A minibinder against bacterial ribosome hibernation promoting factor

This site on bacterial ribosome hibernation promoting factor offers a binder little hydrophobic surface. Its loops and short stretches of helix present exposed backbone, small polar side chains and a few charges. Water suits these groups well, so a binder must make up for displacing it with accurately placed hydrogen bonds and salt bridges.

Target sequence: MQITISARHGHLSEGTQEKIREKVEKLRRIFDRLTAIEVTVDLENEDAPSLEIRASAEHAKDFVAANSAANVSTALDLVIPKIEQQLRKHKEKLTGHKQTSHKHIEMPGELGPATE

Starting minibinder, 94 residues: PLLFLRAPGARSPAFFRRNRDRFIRNFRVPRYRQRIFSFVRAAAARGNQAAIELLFDLVAAVPDDEVRDRARNFYVRRLGRSEADFRERLARRQ

Predicted starting complex, target first:
């Protein structure tokens, strides 16, 4: 799995990039068929940096989520659960929930914490 | 704890010098850091030299890669200064 971290309108130090890499690497534990993760940080708004994650897997559309927050670490923590939710939903489809539409069941408590 | 930022004259150079230790103390607290950071950067962007000096004091007081990255990006991109000058001024405080 390839992880790419880039920044627009600014630079990220090696230490900051390593922290981002460590957190996004864990997404593989949810869906081991991921081939690439692209993290893009936009630093144009000093008060509200934005962060996007694009996760790719063979035979699937990209899983994309983004958010802004008061700092990059917080934005990352807001985006990761959104990607995790998409990956879990895709994984459930692959494991053969082959019942008809009347069995469209969402598991209770699977909503990620979308807190501030 | 951050009510002092709402005082009259809170954008003056004298205000930043007089309250230097209070800014630093609150900047060490993660909950208050971003508001302090934004307030000081706004004054620095208007040419307030005391706010620029305080910015370096804040970065030196909190050894955090993201804090340093954001201060460096601001200093270079918003204030039009050099990365080498940023490193030199920060080094003098360490």
């Amino acid at each position: 799995m390839q992880i790419t971290i880039s920044a627009r309108h600014g630079h990220l130090s090696e230490g900051t990039q390593e922290k981002i890499r460590e957190k996004v690497e864990k997404l593989r534990r949810i869906f081991d068929r991921l081939t690439a993760i692209e993290v893009t940080v936009d630093l144009e708004n000093e008060d509200a940096p934005s962060l996007e994650i694009r996760a790719s897997a063979e035979h699937a559309k990209d899983f994309v989520a983004a958010n802004s927050a008061a700092n990059v670490s917080t934005a990352l923590d807001l985006v990761i659960p959104k990607i995790e939710q998409q990956l879990r939903k895709h994984k459930e489809k692959l494991t053969g929930h082959k019942q008809t539409s009347h069995k469209h069941i969402e598991m209770p408590g699977e909503l990620g914490p979308a807190t501030e | 704890p951050l009510l002092f930022l709402r005082a009259p004259g809170a954008r003056s150079p004298a205000f930043f010098r007089r309250n230097r230790d209070r800014f630093i103390r609150n900047f060490r607290v993660p909950r208050y850091r971003q508001r302090i950071f934004s307030f000081v950067r706004a004054a620095a962007a208007r040419g307030n030299q005391a706010a620029i000096e305080l910015l370096f004091d804040l970065v030196a007081a909190v050894p955090d890669d993201e804090v340093r990255d954001r201060a460096r990006n601001f200093y270079v991109r918003r204030l039009g200064r050099s990365e080498a000058d940023f490193r030199e001024r920060l080094a003098r405080r360490q």

All structures and effects on binding described here are computed predictions, and none is a measurement.

At the start, binder helix 4 runs along the target loop from His9 to Ser13 and also reaches target Glu46 and Ala70 to Ser73. Binder helix 2 meets target Ala70 and the acidic pair Glu46 and Asp47. Each mutant is made from the best design so far and compared with it, and every replacement is in the binder.

The first mutant combines Ser38Arg and Glu66His, and predicted binding moves downward. Binder Ser38, in helix 2, hydrogen bonds to target Asp47, while binder Glu66, in helix 4, bonds to the backbone of target Val72 and Ser73 and to the Ser73 hydroxyl. The mutant cannot be placed reliably. Histidine may be a poor substitute for that carboxylate, or arginine may be too bulky for the serine's place.

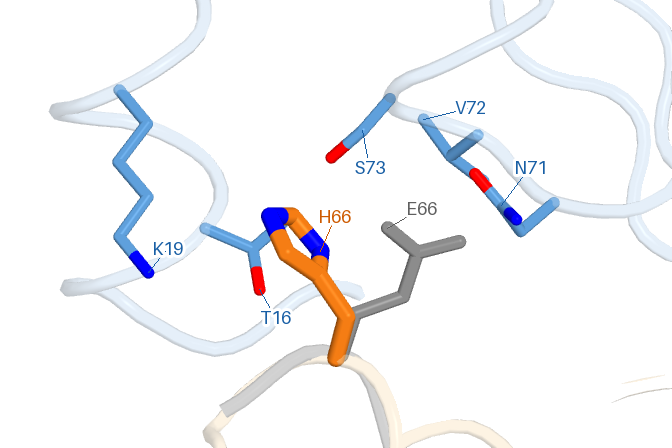
Glu66His is overlaid on the earlier pose, with the old side chain gray, the new one orange, and target Thr16, Lys19 and Asn71 to Ser73 blue. Throughout, dashed lines are the polar contacts of just the one model drawn; some don't hold up in repeat predictions, and the text doesn't count them.

The sequence containing Glu66Val and Arg77Leu is predicted to bind more loosely. Binder Arg77, in helix 4, lies against target His9 and hydrogen bonds to its backbone. No dependable pose emerges, but both new side chains are hydrocarbons, so lost hydrogen bonding at either position is a plausible cause.

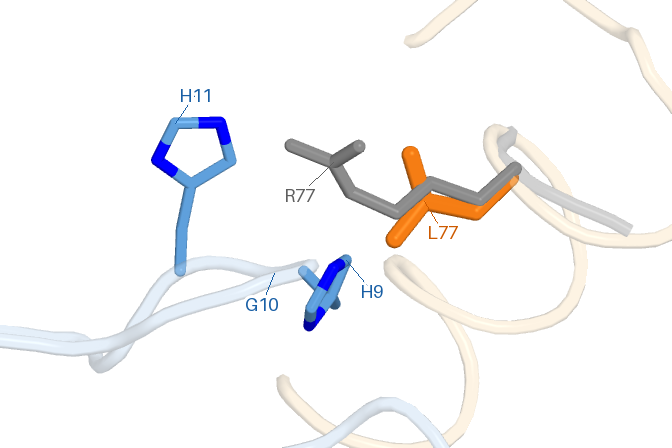
Arg77Leu is overlaid on the earlier pose beside target His9, Gly10 and His11.

If Phe15Gly is tested, it should come out about level with the best design so far. Neither residue at this helix 1 position keeps contact with the target, which may explain why removing a whole ring matters so little. Phe15 stays.

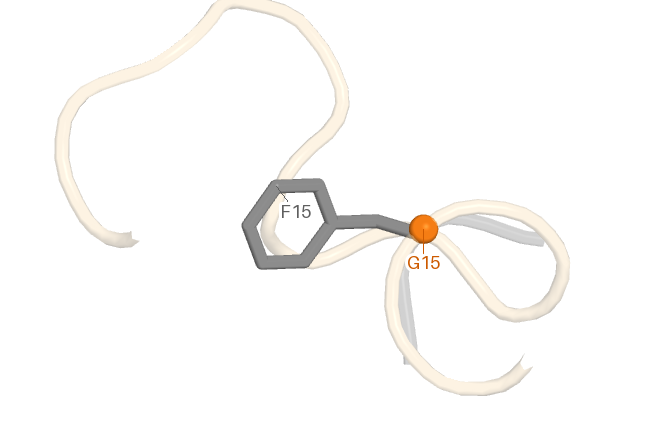
Phe15Gly is shown with no target residue close enough to draw.

There is reason to expect that Arg70Ile with Asn73His makes binding weaker. In helix 4, binder Arg70 hydrogen bonds to the backbone of target Glu46 and Ala70, and binder Asn73 to that of target His11. The mutant's placement is uncertain. Isoleucine has no side-chain donor and histidine is shaped differently from an amide, so either could be responsible.

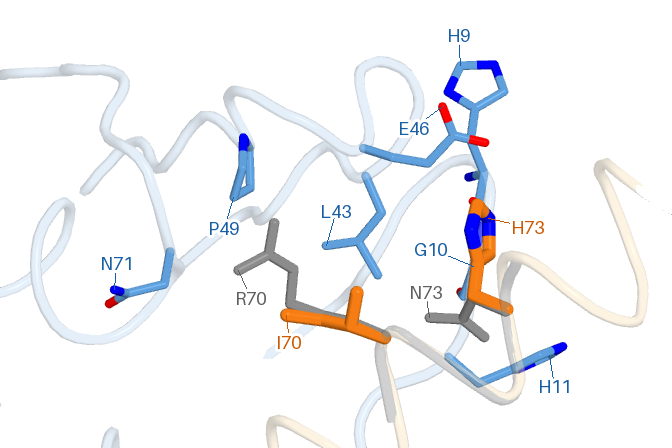
Arg70Ile and Asn73His are overlaid on the earlier pose near target His9 to His11, Glu46 and Asn71.

For Glu66Asp with Arg70Gln, the predicted direction of binding is downward. Both positions stay polar but become shorter, and may no longer reach the target backbone at Glu46, Ala70, Val72 or Ser73. With no trustworthy pose to inspect, that remains an inference.

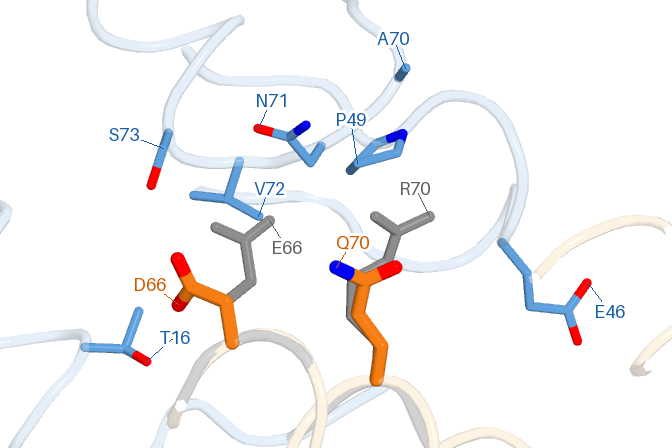
Glu66Asp and Arg70Gln are overlaid on the earlier pose near target Glu46 and Ala70 to Ser73.

The mutant carrying Arg72Phe is predicted to bind far more tightly. Binder Arg72, in helix 4, only grazes target His11 and Ser13, whereas phenylalanine rests against His11. A flat, rigid ring probably suits the imidazole better than a flexible, charged chain does. Elsewhere, binder Asn73 also settles against target His11 and binder Asp65 gains a salt bridge to target Lys19, though binder Arg41 loses its hydrogen bond to the target Glu46 backbone. Phe72 is carried forward.

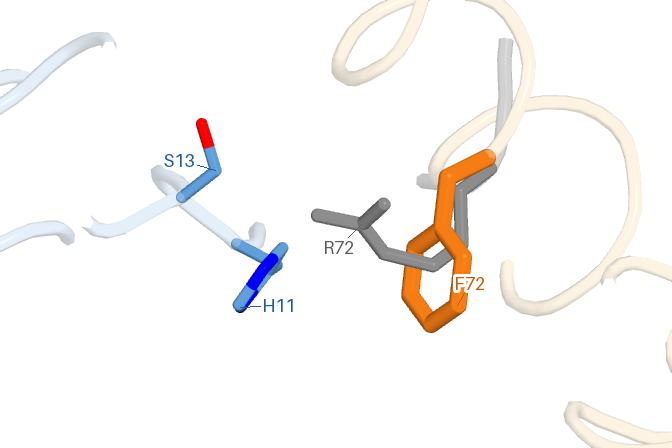
Arg72Phe is shown beside target His11 and Ser13.

A mutant with Arg41Lys and Asp69Glu is expected to fall far behind the best design so far. Binder Arg41, in helix 2, forms a salt bridge with target Asp47. Binder Asp69, in helix 4, sits against target Leu12 and hydrogen bonds to the Ser13 backbone and the Ser13 and Thr16 hydroxyls. Both charges are preserved, yet no reliable pose results, suggesting that length and shape matter at one or both positions.

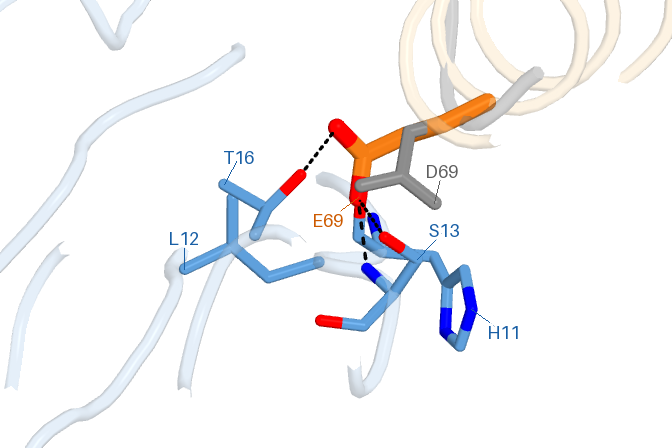
Asp69Glu is shown with target His11, Leu12, Ser13 and Thr16.

Asp65Pro together with Arg70Gln can be expected to make binding stronger. Proline keeps the contact with target Gly15, and binder Asp64, in the adjoining loop, takes over the salt bridge to target Lys19. Binder Gln70 gives up arginine's hydrogen bonds and only brushes target Ala70 and Asn71. Proline often suits a helix's first turn and may steady helix 4, although neither replacement is tested alone. Both are kept, and the tolerance of Gln70 here hints that Glu66Asp was the liability in the earlier pairing.

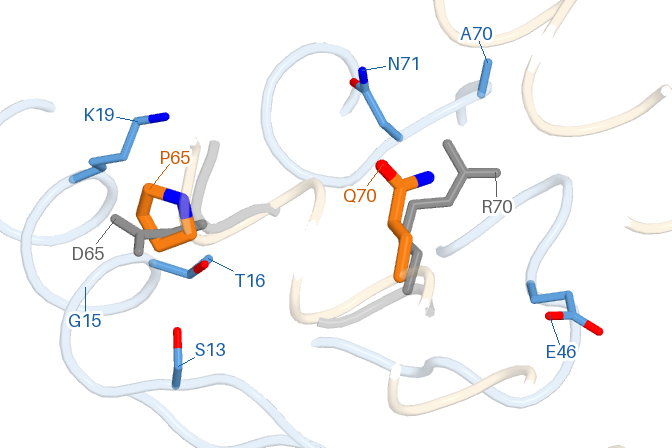
Asp65Pro and Arg70Gln are shown with target Gly15, Lys19, Glu46, Ala70 and Asn71.

With Asp69His, predicted binding moves sharply downward. The mutant has no dependable placement, and this single replacement ties the loss to binder position 69. A bulkier ring probably cannot reproduce the compact carboxylate's hydrogen bonds to target Ser13 and Thr16.

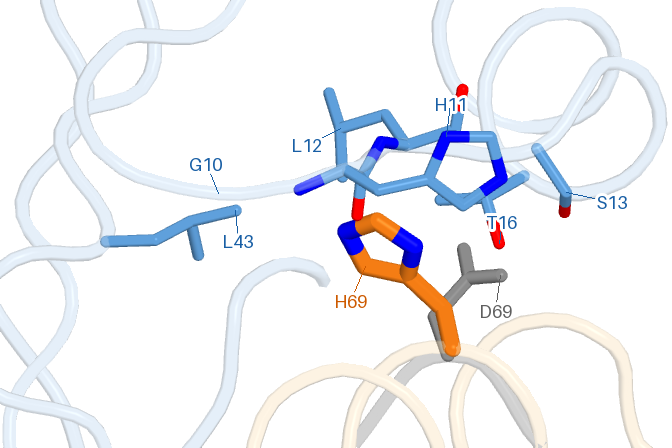
Asp69His is overlaid on the earlier pose near target Gly10 to Ser13 and Thr16.

The sequence containing Arg41His is modelled as binding far more loosely. The salt bridge to target Asp47 disappears, histidine finds no lasting contact, and binder Ser38 also loses its hydrogen bond to Asp47. New contacts around target Ala70 to Ser73 do not compensate. The acidic loop appears to need a long, positively charged partner.

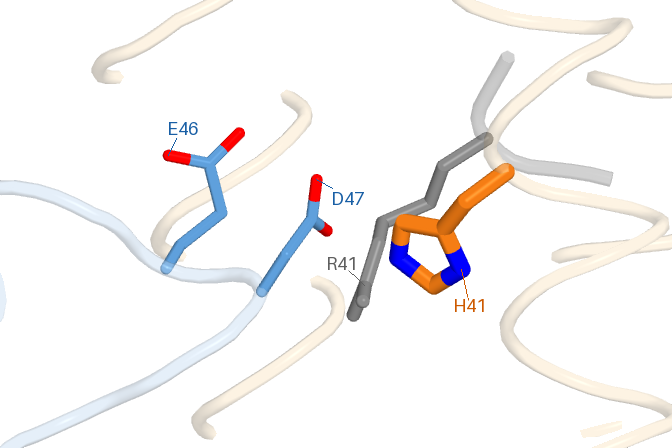
Arg41His is shown with target Glu46 and Asp47.

If Gln34Asp and Leu54Val are tested together, they are predicted to come out ahead of the best design so far. In helix 2, binder Gln34 lies against target Ala70 and Asn71; aspartate keeps the Ala70 contact and hydrogen bonds to Asn71. Binder position 54, in helix 3, has no stable target contact before or after. Binder Glu66 gains a salt bridge to target Lys19, while binder Ser38 releases target Asp47. The new polar contacts may help, but credit cannot be divided between the replacements. Both are carried forward.

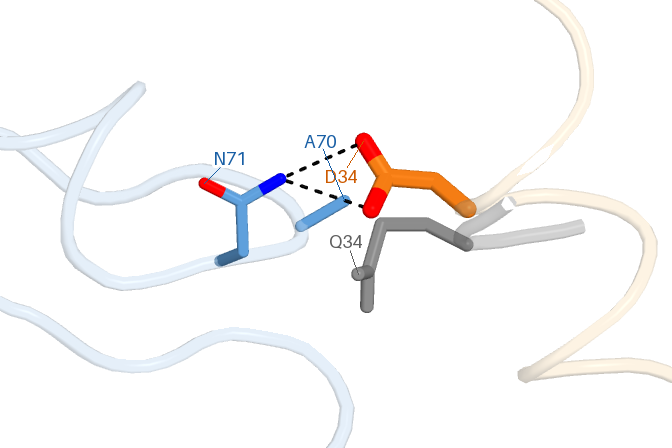
Gln34Asp is shown beside target Ala70 and Asn71.

There is reason to expect that Ala7Arg with Arg92Ala leaves binding about the same. These positions, in a binder loop and helix 5 respectively, make no sustained contact with the target in either form. Neither replacement is kept.

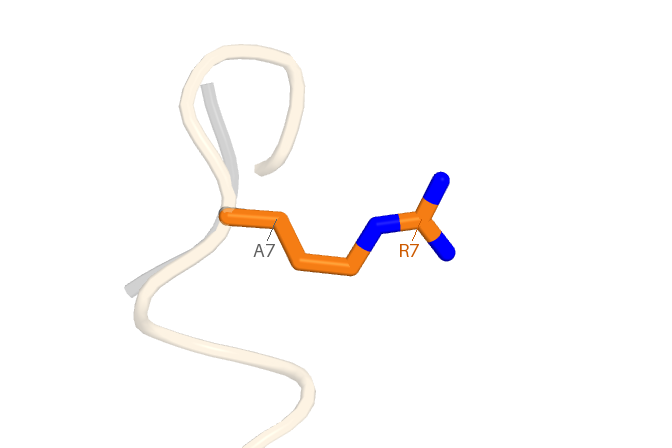
Ala7Arg is shown with no target residue within drawing range.

For Asn26Tyr with Arg92Ala, predicted binding shows no clear movement. Binder position 26, in helix 1, does not engage the target as either asparagine or tyrosine, and position 92 again stays out of the interface. The best design so far is unchanged.

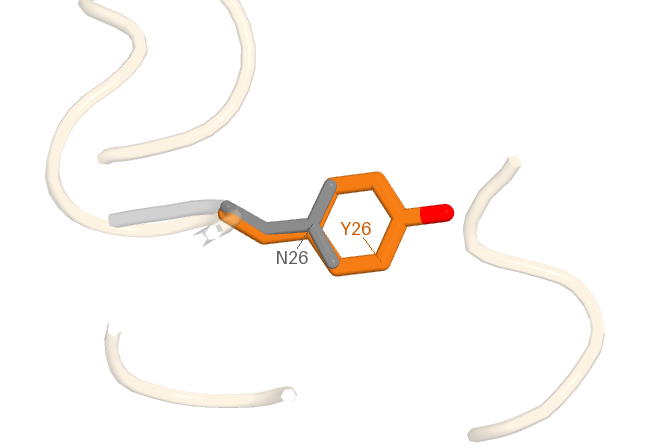
Asn26Tyr is shown with no target residue near enough to include.

The mutant containing Pro65Asp and Asp69Asn is predicted to bind far more loosely. It alters the residues facing target Gly15, Ser13 and Thr16, and cannot be placed with confidence. Aspartate at binder position 65 was compatible with earlier poses, so suspicion falls mainly on Asn69. The amide preserves size but removes the charge and turns an acceptor into a donor.

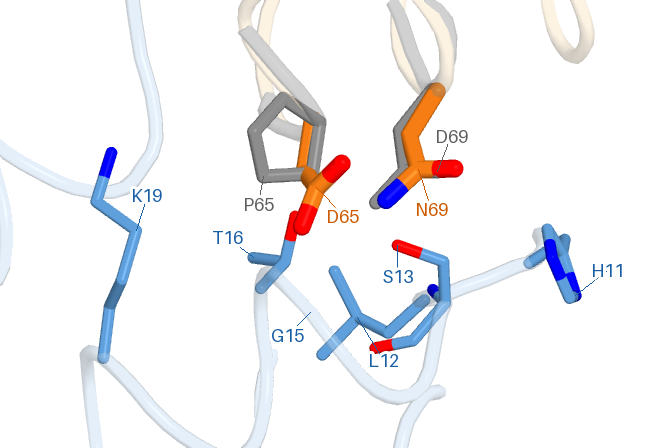
Asp69Asn and Pro65Asp are overlaid on the earlier pose near target Ser13, Gly15, Thr16 and Lys19.

Tested together, Asn26Tyr, Val59Ala and Val76Thr are expected to finish ahead of the best design so far. They sit in binder helices 1, 3 and 4, and none holds a target contact before or after, so direct contacts do not explain the gain. Binder Ser38 regains target Asp47, and binder Arg41 again lies against target Glu46 and bonds to its backbone. Meanwhile binder Glu66 loses its salt bridge and Gln70 its bonds to target backbone. A small adjustment of the helical bundle is possible. All three replacements are kept.

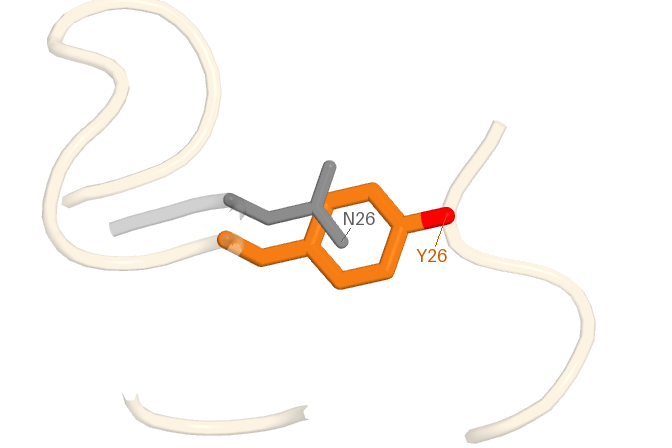
Asn26Tyr is shown in this mutant with no target residue close enough to draw.

Asp64Tyr with Phe74Asn can be expected to make binding much weaker. The pair removes the binder loop's charged partner for target Lys19 and the helix 4 ring that rests on target Glu46. No reliable pose remains, and either loss could account for the result.

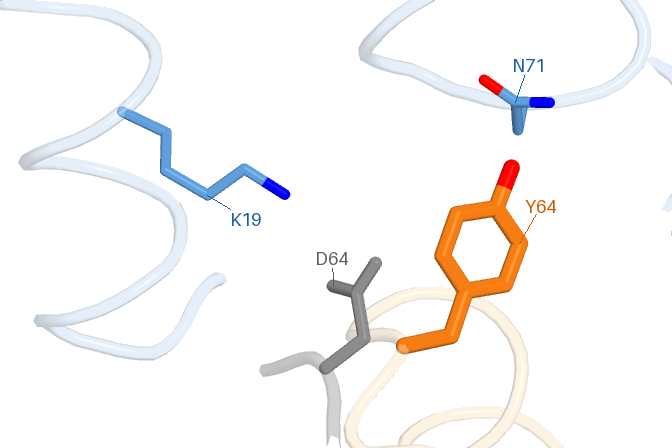
Asp64Tyr is overlaid on the earlier pose near target Lys19 and Asn71.

Asp64Ala with Glu66Lys sends predicted binding steeply downward. Target Lys19 again loses its acidic partner, and a positive donor replaces the carboxylate that bonds to target Val72 and Ser73. Repulsion from Lys19 may add to the cost, though the mutant's placement is too uncertain to tell.

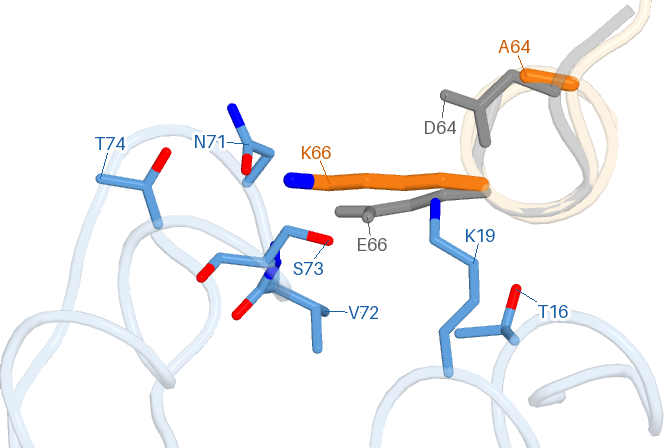
Glu66Lys and Asp64Ala are overlaid on the earlier pose near target Thr16, Lys19 and Asn71 to Thr74.

The sequence containing Phe72Trp and Asn73Gln is computed to bind far more loosely. Tryptophan still lies against target His11. Glutamine keeps the bond to the His11 backbone but loses asparagine's close fit against target Gly10 and His11, and helix 2 sheds contacts with target Glu46 and Asp47. The extra bulk of either residue may keep the binder from seating fully.

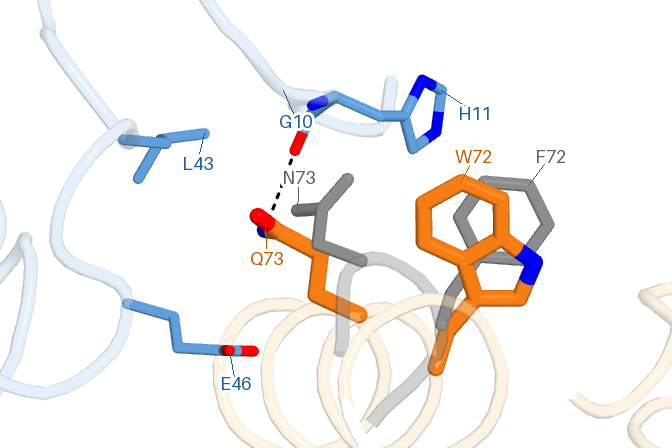
Asn73Gln and Phe72Trp are shown with target Gly10, His11, Leu43 and Glu46.

If Arg77Leu and Arg78Tyr are tested, the prediction puts them far behind the best design so far. Leucine abandons arginine's contacts with target His9 and Gly10. Next to it in helix 4, tyrosine loses the salt bridge to target Glu46 and only skims target Lys91. The binder shifts and loses further contacts with the acidic loop, suggesting that one or both arginines help set its orientation.

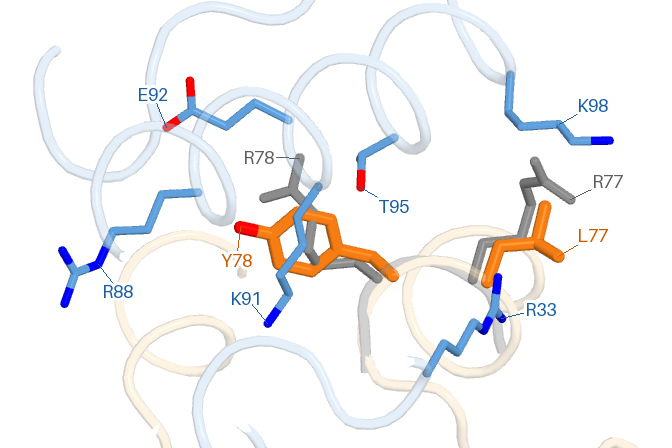
Arg77Leu and Arg78Tyr are shown with the old binder overlaid on the new pose, near target Arg88, Lys91, Glu92 and Thr95.

The best design overall carries Asn26Tyr, Gln34Asp, Leu54Val, Val59Ala, Asp65Pro, Arg70Gln, Arg72Phe and Val76Thr. It is predicted to bind far better than the start, and its interface is modelled with confidence.

Final sequence: PLLFLRAPGARSPAFFRRNRDRFIRYFRVPRYRDRIFSFVRAAAARGNQAAIEVLFDLAAAVPDPEVRDQAFNFYTRRLGRSEADFRERLARRQ

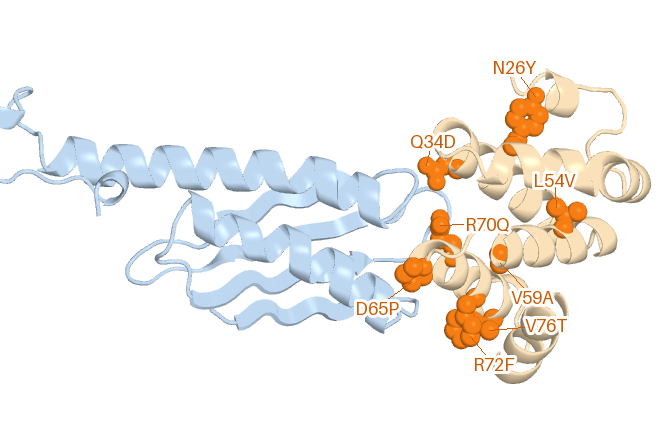
The final complex has the target in pale blue and the binder in pale orange, with side chains that differ from the start as orange spheres.

Against this target, the predictions favor a closely fitted polar face on helix 4, supported by helix 2. Single replacements give the clearest evidence: aspartate at binder position 69 for target Ser13 and Thr16, phenylalanine at 72 for target His11, and arginine at 41 for target Glu46 and Asp47.

Combined replacements give less direct support to binder Glu66 at target Val72 and Ser73, binder Asn73 and Arg77 along target His9 to His11, and binder Phe74 and Arg78 at target Glu46. They also favor binder Asp64 opposite target Lys19, binder Pro65 against target Gly15, and binder Asp34 beside target Asn71. Binder position 70 can do without arginine, and changes outside the interface can be neutral or helpful. The predictions argue against stripping the interface's key charges, enlarging positions 72 and 73 together, or assuming that a similar side chain is a safe substitute where the target's backbone and small hydroxyl groups set the geometry.